# Mutating a nanobody against a DUF4279 protein

The target is the DUF4279 domain-containing protein from Actinokineospora alba.

Target sequence: MPTVRIRQYVYLGLVSRQVSAAEVTARLGVEPDRVRVRGARSTRPPIPVFHAWEVVCDEPRLRVDEQLARVVHRLTPHHAEIVALARELRSADPQHGGAVMRVVRYLAAEDGAEEELSSPDARLQKLPGQHHLLSWTVDREVLEFLSAVEATLDVDEYG

Starting nanobody, numbered sequentially like the target: QVQLVETGGGLVQPGGSLRLSCAASGFNFRKNIVGWARQVPGKGLEWVSYINIVGETYYQDSVKGRFTISRDNAKSTVYLQMNSLKPEDTAVYYCATYNEFLLPEDNFASWGQGTQVTVSS

Backbone model:
């Protein structure tokens, strides 16, 4: 029976076709973990399509809610500036600009975490496909942050 | 699992037309750049056309005015209408998708198996 092996990460991105990640860094005073530069791989046509400024948590063995909390806690000291900038970016590009919180999960990754815990009661067994990292919540603090920056929460899961 | 299945290739005379289709599954089609590349014998792989998530289209100079890309997000399908075909358009055509929102180490283009287009008199 194959075991569930999970690799997952989350990030908050500030996305724009007009405002660069360098400009976001300068305005926020916060260094991102990752940037995307519109057109860095091809300028005609631009690939990537968007500039992006991203703060990432990919700590292994953390639940998604723990990863979300890490990202939000890192950004909370800059809350007012991020809210203002995210709204500006969305106003300039209402369909695609602004803030997004992304959750990416690979549930059958060769390098993913597996749970090998045995039950202290021999009559209790883990069901196939159980894993302590499968469940997660969006806590109130995270919900409030996402609402303030008017972010979407996008989840991509791969089996 | 990401899957891309190309159809619509074949043998056609110069000046003829073909319409390629690519059915996609296993990912959120609307969040991906989708398009077509071709493998011309002896020349390697080259992008032909793509359409991004905001609906903007790109065409290689050699196909502009002859090829038209479109997407139908409800059917998770991308199309390439190829008109005024020339012998130099002979190639295996691959449908491809790219999600720029994944981390760089996860951000591989996904490809189908290809469909042969042969333009010959």
């Amino acid at each position: 029976m194959p075991t569930v092996r999970i690799r997952q990460y989350v990030y908050l991105g500030l996305v724009s076709r007009q405002v660069s990640a360098a400009e976001v860094t300068a305005r926020l005073g916060v260094e991102p973990d990752r940037v995307r530069v519109r057109g860095a791989r091809s300028t005609r046509p631009p690939i990537p399509v968007f500039h992006a400024w991203e703060v990432v948590c990919d700590e292994p063995r953390l639940r998604v809610d723990e990863q979300l909390a890490r990202v939000v806690h890192r950004l909370t000291p800059h809350h007012a500036e991020i809210v203002a900038l995210a709204r500006e970016l969305r106003s300039a590009d209402p369909q695609h600009g602004g803030a997004v919180m992304r959750v990416v999960r690979y549930l059958a990754a060769e390098d993913g975490a597996e749970e090998e815990l045995s039950s202290p009661d021999a009559r209790l067994q883990k069901l196939p496909g159980q894993h302590h990292l499968l469940s997660w919540t969006v806590d109130r603090e995270v919900l409030e942050f996402l609402s303030a920056v008017e972010a979407t929460l996008d989840v991509d899961e791969y089996g | 699992q990401v899957q891309l299945v190309e159809t619509g290739g074949g043998l056609v005379q110069p000046g003829g037309s073909l319409r390629l289709s690519c059915a996609a599954s296993g990912f959120n089609f609307r969040k991906n750049i989708v398009g077509w590349a071709r493998q011309v014998p002896g020349k390697g792989l080259e992008w032909v056309s793509y359409i991004n998530i905001v609906g903007e289209t790109y065409y290689q100079d050699s196909v502009k005015g002859r090829f038209t890309i479109s997407r139908d997000n409800a059917k998770s399908t991308v199309y390439l209408q190829m008109n005024s075909l020339k012998p130099e358009d002979t190639a295996v055509y691959y449908c491809a998708t790219y999600n720029e929102f994944l981390l760089p180490e996860d951000n591989f283009a996904s490809w189908g198996q290809g469909t042969q287009v042969t333009v010959s008199s």

Every gain, loss or tie described here, like every structure, is computed rather than measured.

## Y50S + N52R

What happens when one CDR2 side chain shrinks and another gains a charge?

Prediction: The mutant scores below the parent sequence. Binder Y50 originally lies against target P45 and I47, and N52 against target V49. The mutant cannot be placed reliably, but serine probably covers this nonpolar loop poorly, and arginine may not suit it.

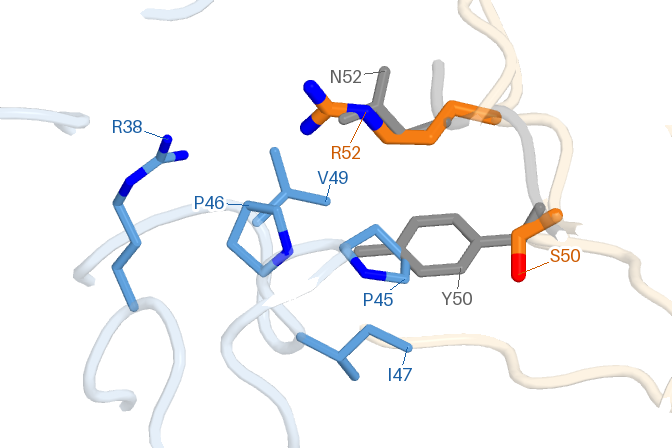
Y50S + N52R near target P45, I47 and V49, with old side chains gray, new ones orange and target residues blue. Only one of the repeated predictions is pictured each time, with dashes for its possible hydrogen bonds; the text goes by what most predictions agree on, which may be fewer bonds.

## N52R + Y58R

How do two arginines fare in CDR2?

Prediction: This pair is predicted to bind much worse. The replaced residues touch target V49 and P45, and no dependable pose emerges without them. Added positive charge may be unwelcome beside this arginine-rich loop, though N52R is never tested alone.

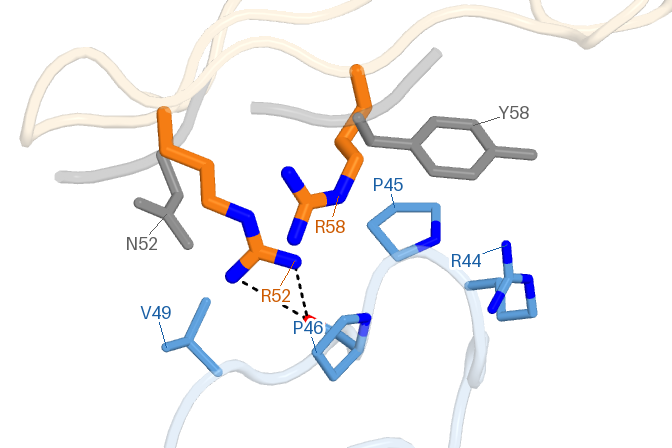
N52R + Y58R beside target R44, P45, P46 and V49.

## Y98N + E100D

What if two CDR3 side chains become shorter?

Prediction: The mutant comes out behind. In the parent sequence, Y98 meets target I47, while E100 hydrogen-bonds to the backbone of target V49 and F50. Aspartate keeps the charge but may lack the reach, although the new arrangement is uncertain.

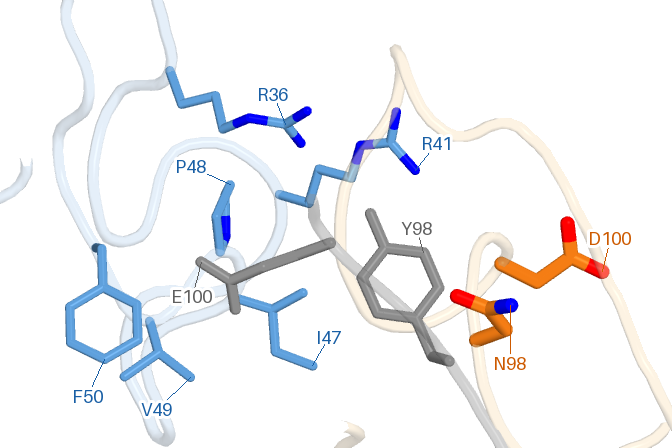
Y98N + E100D laid onto the parent's pose, with target R36, I47, V49 and F50.

## L102F + L103Y

Does it matter if two CDR3 leucines turn aromatic?

Prediction: The mutant roughly ties, so the parent sequence stays. Backbone hydrogen bonds to target R36 and Y9 disappear, as does binder E56's salt bridge to target R17. In exchange, F102 meets target Y158 and Y103 hydrogen-bonds to target D58, so gains and losses may cancel.

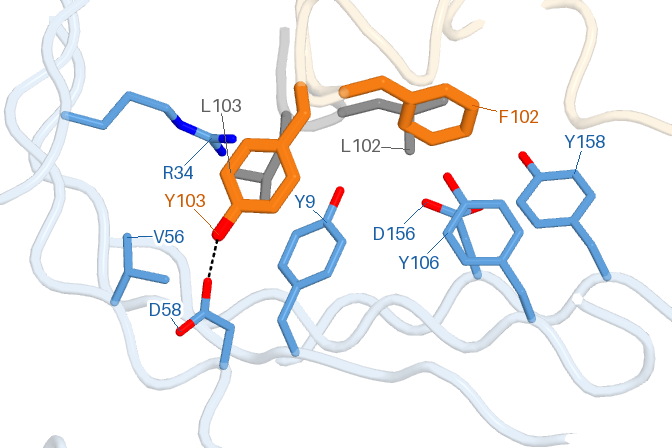
L102F + L103Y among target Y9, R34, D58 and Y158.

## L102W + D106S

What follows from adding bulk to CDR3 while removing an acid?

Prediction: These mutations are predicted to weaken binding. Binder L102 normally rests on target V104, and D106 forms a salt bridge with target R7 and hydrogen bonds with target Y9 and Y106. Serine cannot supply that whole network, a plausible cause, though the mutant's pose is unresolved.

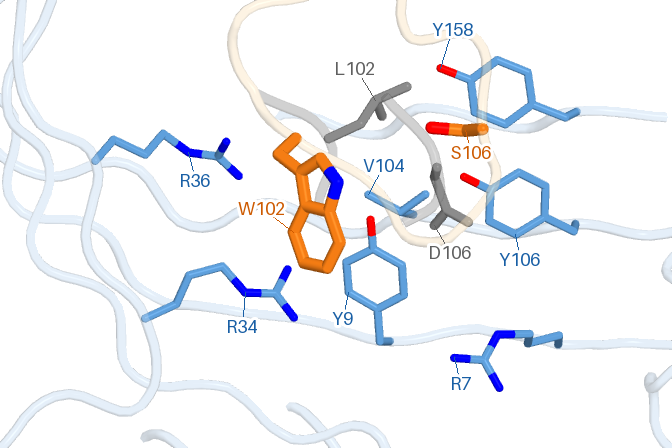
L102W + D106S near target R7, Y9, V104 and Y106.

## L103I + D106F

And if that acid becomes aromatic, alongside a leucine-to-isoleucine swap?

Prediction: The mutant scores below its parent. Binder L103 ordinarily contacts target Y9 and R34, but no trustworthy pose shows what isoleucine does. Phenylalanine cannot form a salt bridge with target R7, again suggesting, without isolating, a role for D106.

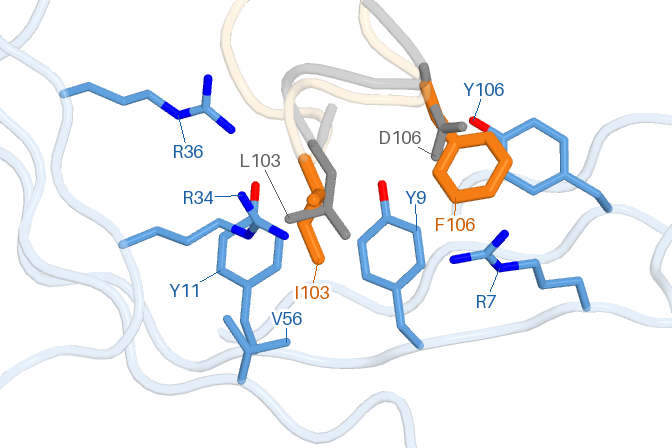
L103I + D106F with target R7, Y9, R34 and Y106.

## F27D + L103G

What do an acid in CDR1 and a glycine in CDR3 bring?

Prediction: This mutant comes out ahead and becomes the parent sequence. G103 gives up leucine's packing but keeps the backbone hydrogen bond to target Y9. Binder E100 gains a salt bridge to target R36, and N107 a backbone hydrogen bond to target R41, while two backbone bonds to R36 go. Glycine may let the loop resettle, but D27 could contribute despite having no lasting contact.

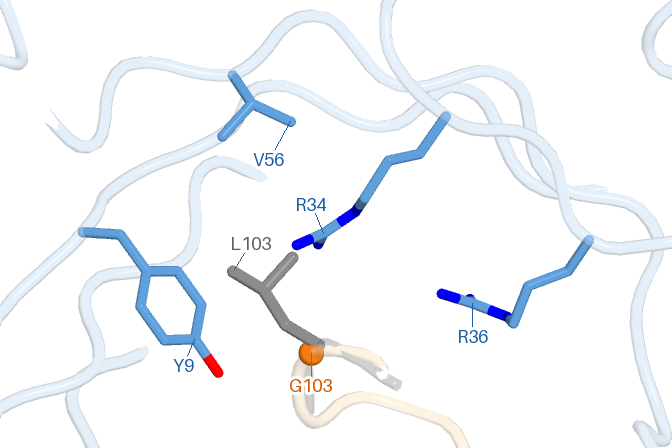
L103G beside target Y9, R34, R36 and V56.

## Y98W + E100M

How does CDR3 respond to a larger ring and an uncharged chain?

Prediction: The mutant falls far behind. In the parent, Y98 hydrogen-bonds to target R41, and E100 engages target R36 and the backbone of V49 and F50. Methionine cannot reproduce the carboxylate's bonds and tryptophan may crowd the site, though there is no reliable pose to confirm either.

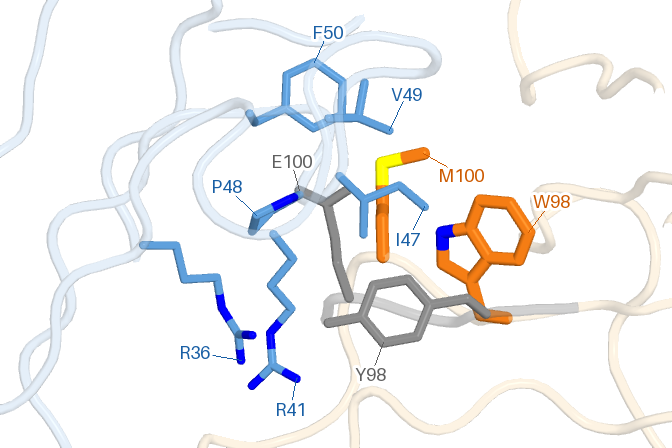
Y98W + E100M near target R36, R41, V49 and F50.

## N32Y + A109I

What comes of enlarging one residue each in CDR1 and CDR3?

Prediction: The pair is predicted to bind better and is carried forward. Neither original residue holds a steady contact. Y32 still makes none, I109 only grazes target R41, and polar links to target R41 and R44 are lost. The contacts do not explain this gain.

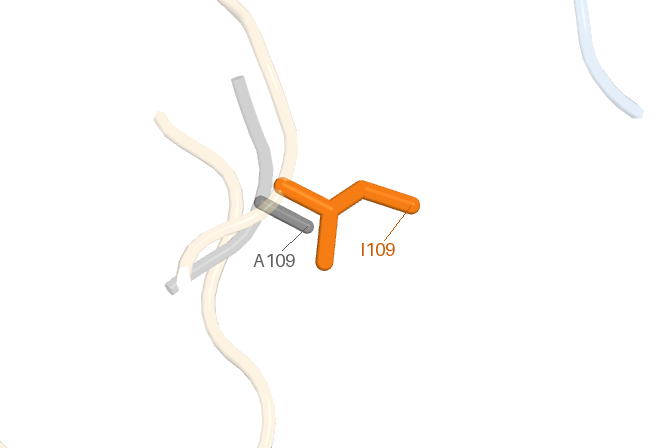
A109I, with no target residue close enough to draw.

## F101Y + N107V

What if CDR3 gains a hydroxyl and loses an amide?

Prediction: The mutant scores far below the parent sequence. Y101 keeps phenylalanine's contacts with target Y11 and R102 but loses its packing against R36 and F50. V107 drops a light touch on target R41. The hydroxyl may displace the ring, though either mutation could be responsible.

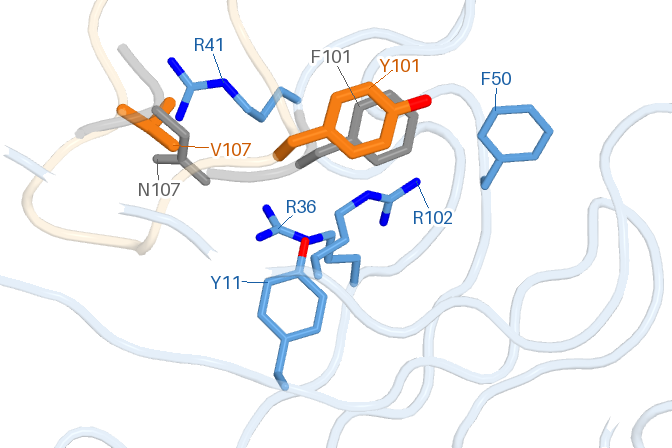
F101Y + N107V among target Y11, R36, R41, F50 and R102.

## V54L + Y58K

How do leucine and lysine compare with valine and tyrosine in CDR2?

Prediction: They come out behind. L54 adds a contact with target V49, but K58 loses tyrosine's packing on target P45, and binder L102 leaves target V104. A flat aromatic ring probably suits proline better than a flexible, charged chain does.

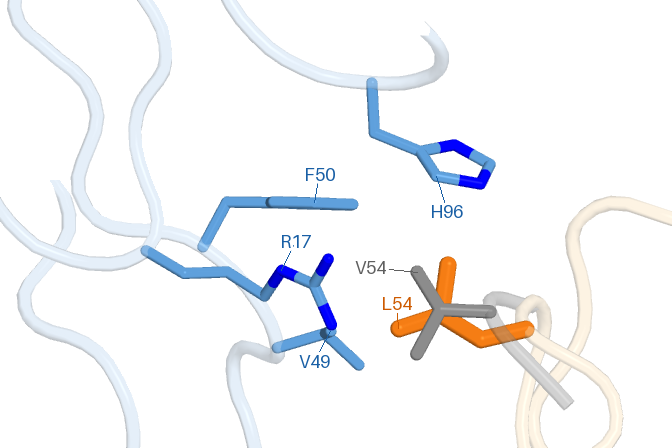
V54L near target R17, V49, F50 and H96.

## R30S + E105P

What happens when CDR1 and CDR3 each give up a charge?

Prediction: The mutations are predicted to strengthen binding greatly, and both join the parent sequence. Binder position 30 has no stable contact before or after, and P105 only brushes target R7, where glutamate makes a salt bridge. However, binder D27 now packs against target Y158, and D27 and N28 hydrogen-bond to the backbone of target G159 and E157, respectively. This hold on the C-terminus may explain the gain, and proline may also stiffen CDR3.

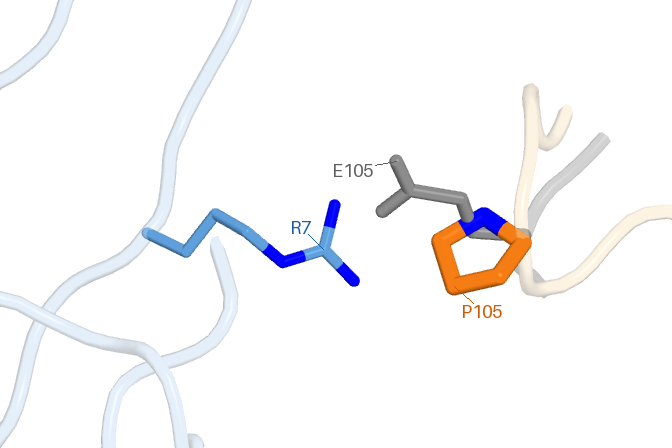
E105P beside target R7.

## D27E + N107K

What is the effect of a longer acid in CDR1 and a lysine in CDR3?

Prediction: The mutant is predicted to bind far worse. E27 loses the bond to target G159 and scarcely reaches Y158, while binder N28 releases target E157. K107 loses the backbone bond to target R41. Aspartate's length may matter, and lysine may be repelled by the arginine.

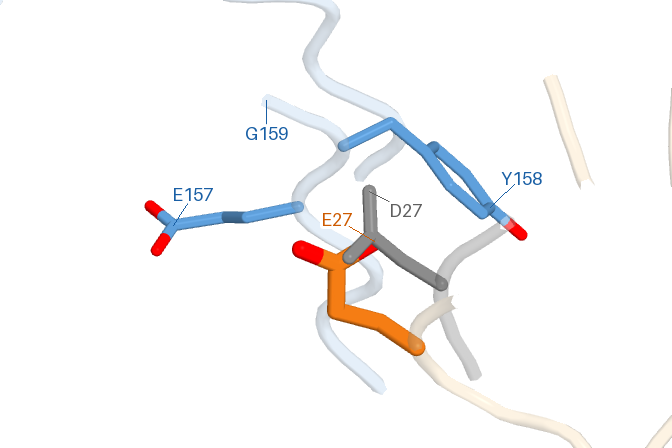
D27E with target E157, Y158 and G159.

## K31P + F108E

What about proline in CDR1 and another acid in CDR3?

Prediction: This mutant scores far below its parent. E108 turns a faint contact with target R41 into a salt bridge, but P31 loses lysine's bridge to target D156. Binder D27 and N28 also lose their bonds to the target's C-terminus, suggesting that proline reshapes CDR1.

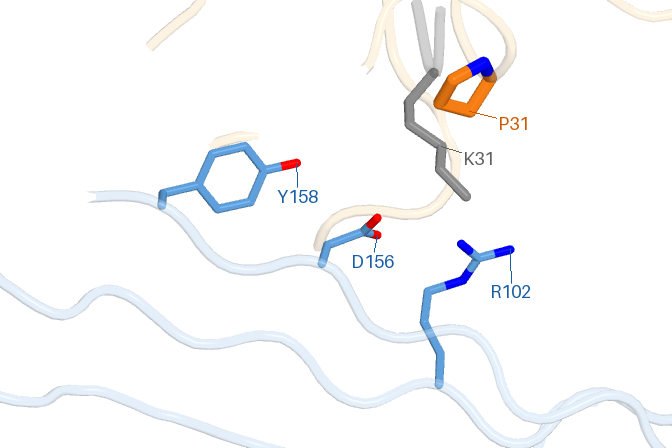
K31P near target R102, D156 and Y158.

## L102W + P105Q

How does tryptophan fare in CDR3 when glutamine replaces the nearby proline?

Prediction: The mutant comes out far behind. In the parent, L102 lies against target V104 and Y158, while P105 skims target R7. The mutant has no convincing pose. Excess bulk and a looser loop are both possible causes.

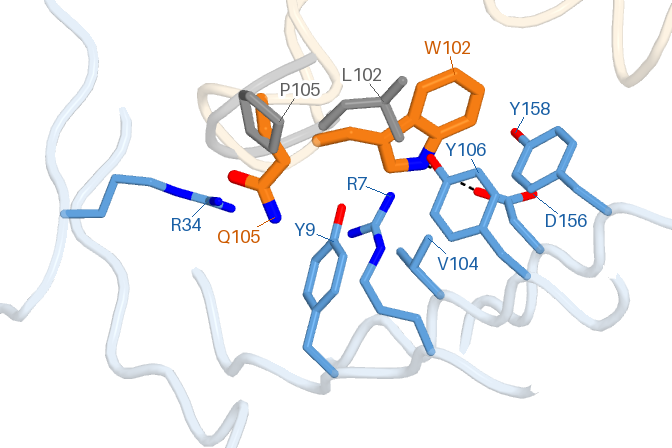
L102W + P105Q among target R7, V104, Y106 and Y158.

## F27D + R30S + N32Y + L103G + E105P + A109I

The best design overall carries these six mutations and is predicted to bind far better than the starting nanobody.

Final sequence: QVQLVETGGGLVQPGGSLRLSCAASGDNFSKYIVGWARQVPGKGLEWVSYINIVGETYYQDSVKGRFTISRDNAKSTVYLQMNSLKPEDTAVYYCATYNEFLGPPDNFISWGQGTQVTVSS

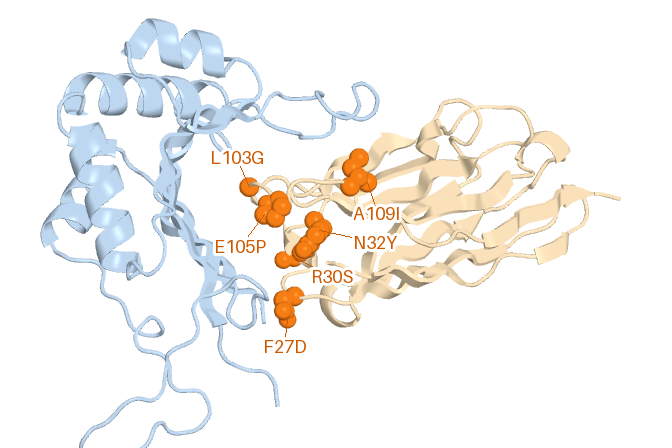
The final complex, with the target pale blue, the binder pale orange and mutated side chains as orange spheres.

What, then, does this target want? In CDR3, the predictions favor acids at 100 and 106, facing target R36 and R7, with tyrosine at 98, phenylalanine at 101 and a moderately sized hydrophobic residue at 102. Glycine at 103 and proline at 105 belong to favored pairs, perhaps through loop shape.

In CDR2, they favor aromatic Y50 and Y58 against the target loop around P45. In CDR1, short polar D27 and N28 hold the target's C-terminus, while K31 pairs with target D156.

They disfavor mutants that add positive charge to CDR2, remove the acid at 100 or 106, or put tryptophan at 102 or proline at 31. Even conservative changes such as D27E, E100D and F101Y appear in mutants that fall behind. Because every mutation comes with a partner, each single-position preference remains an inference.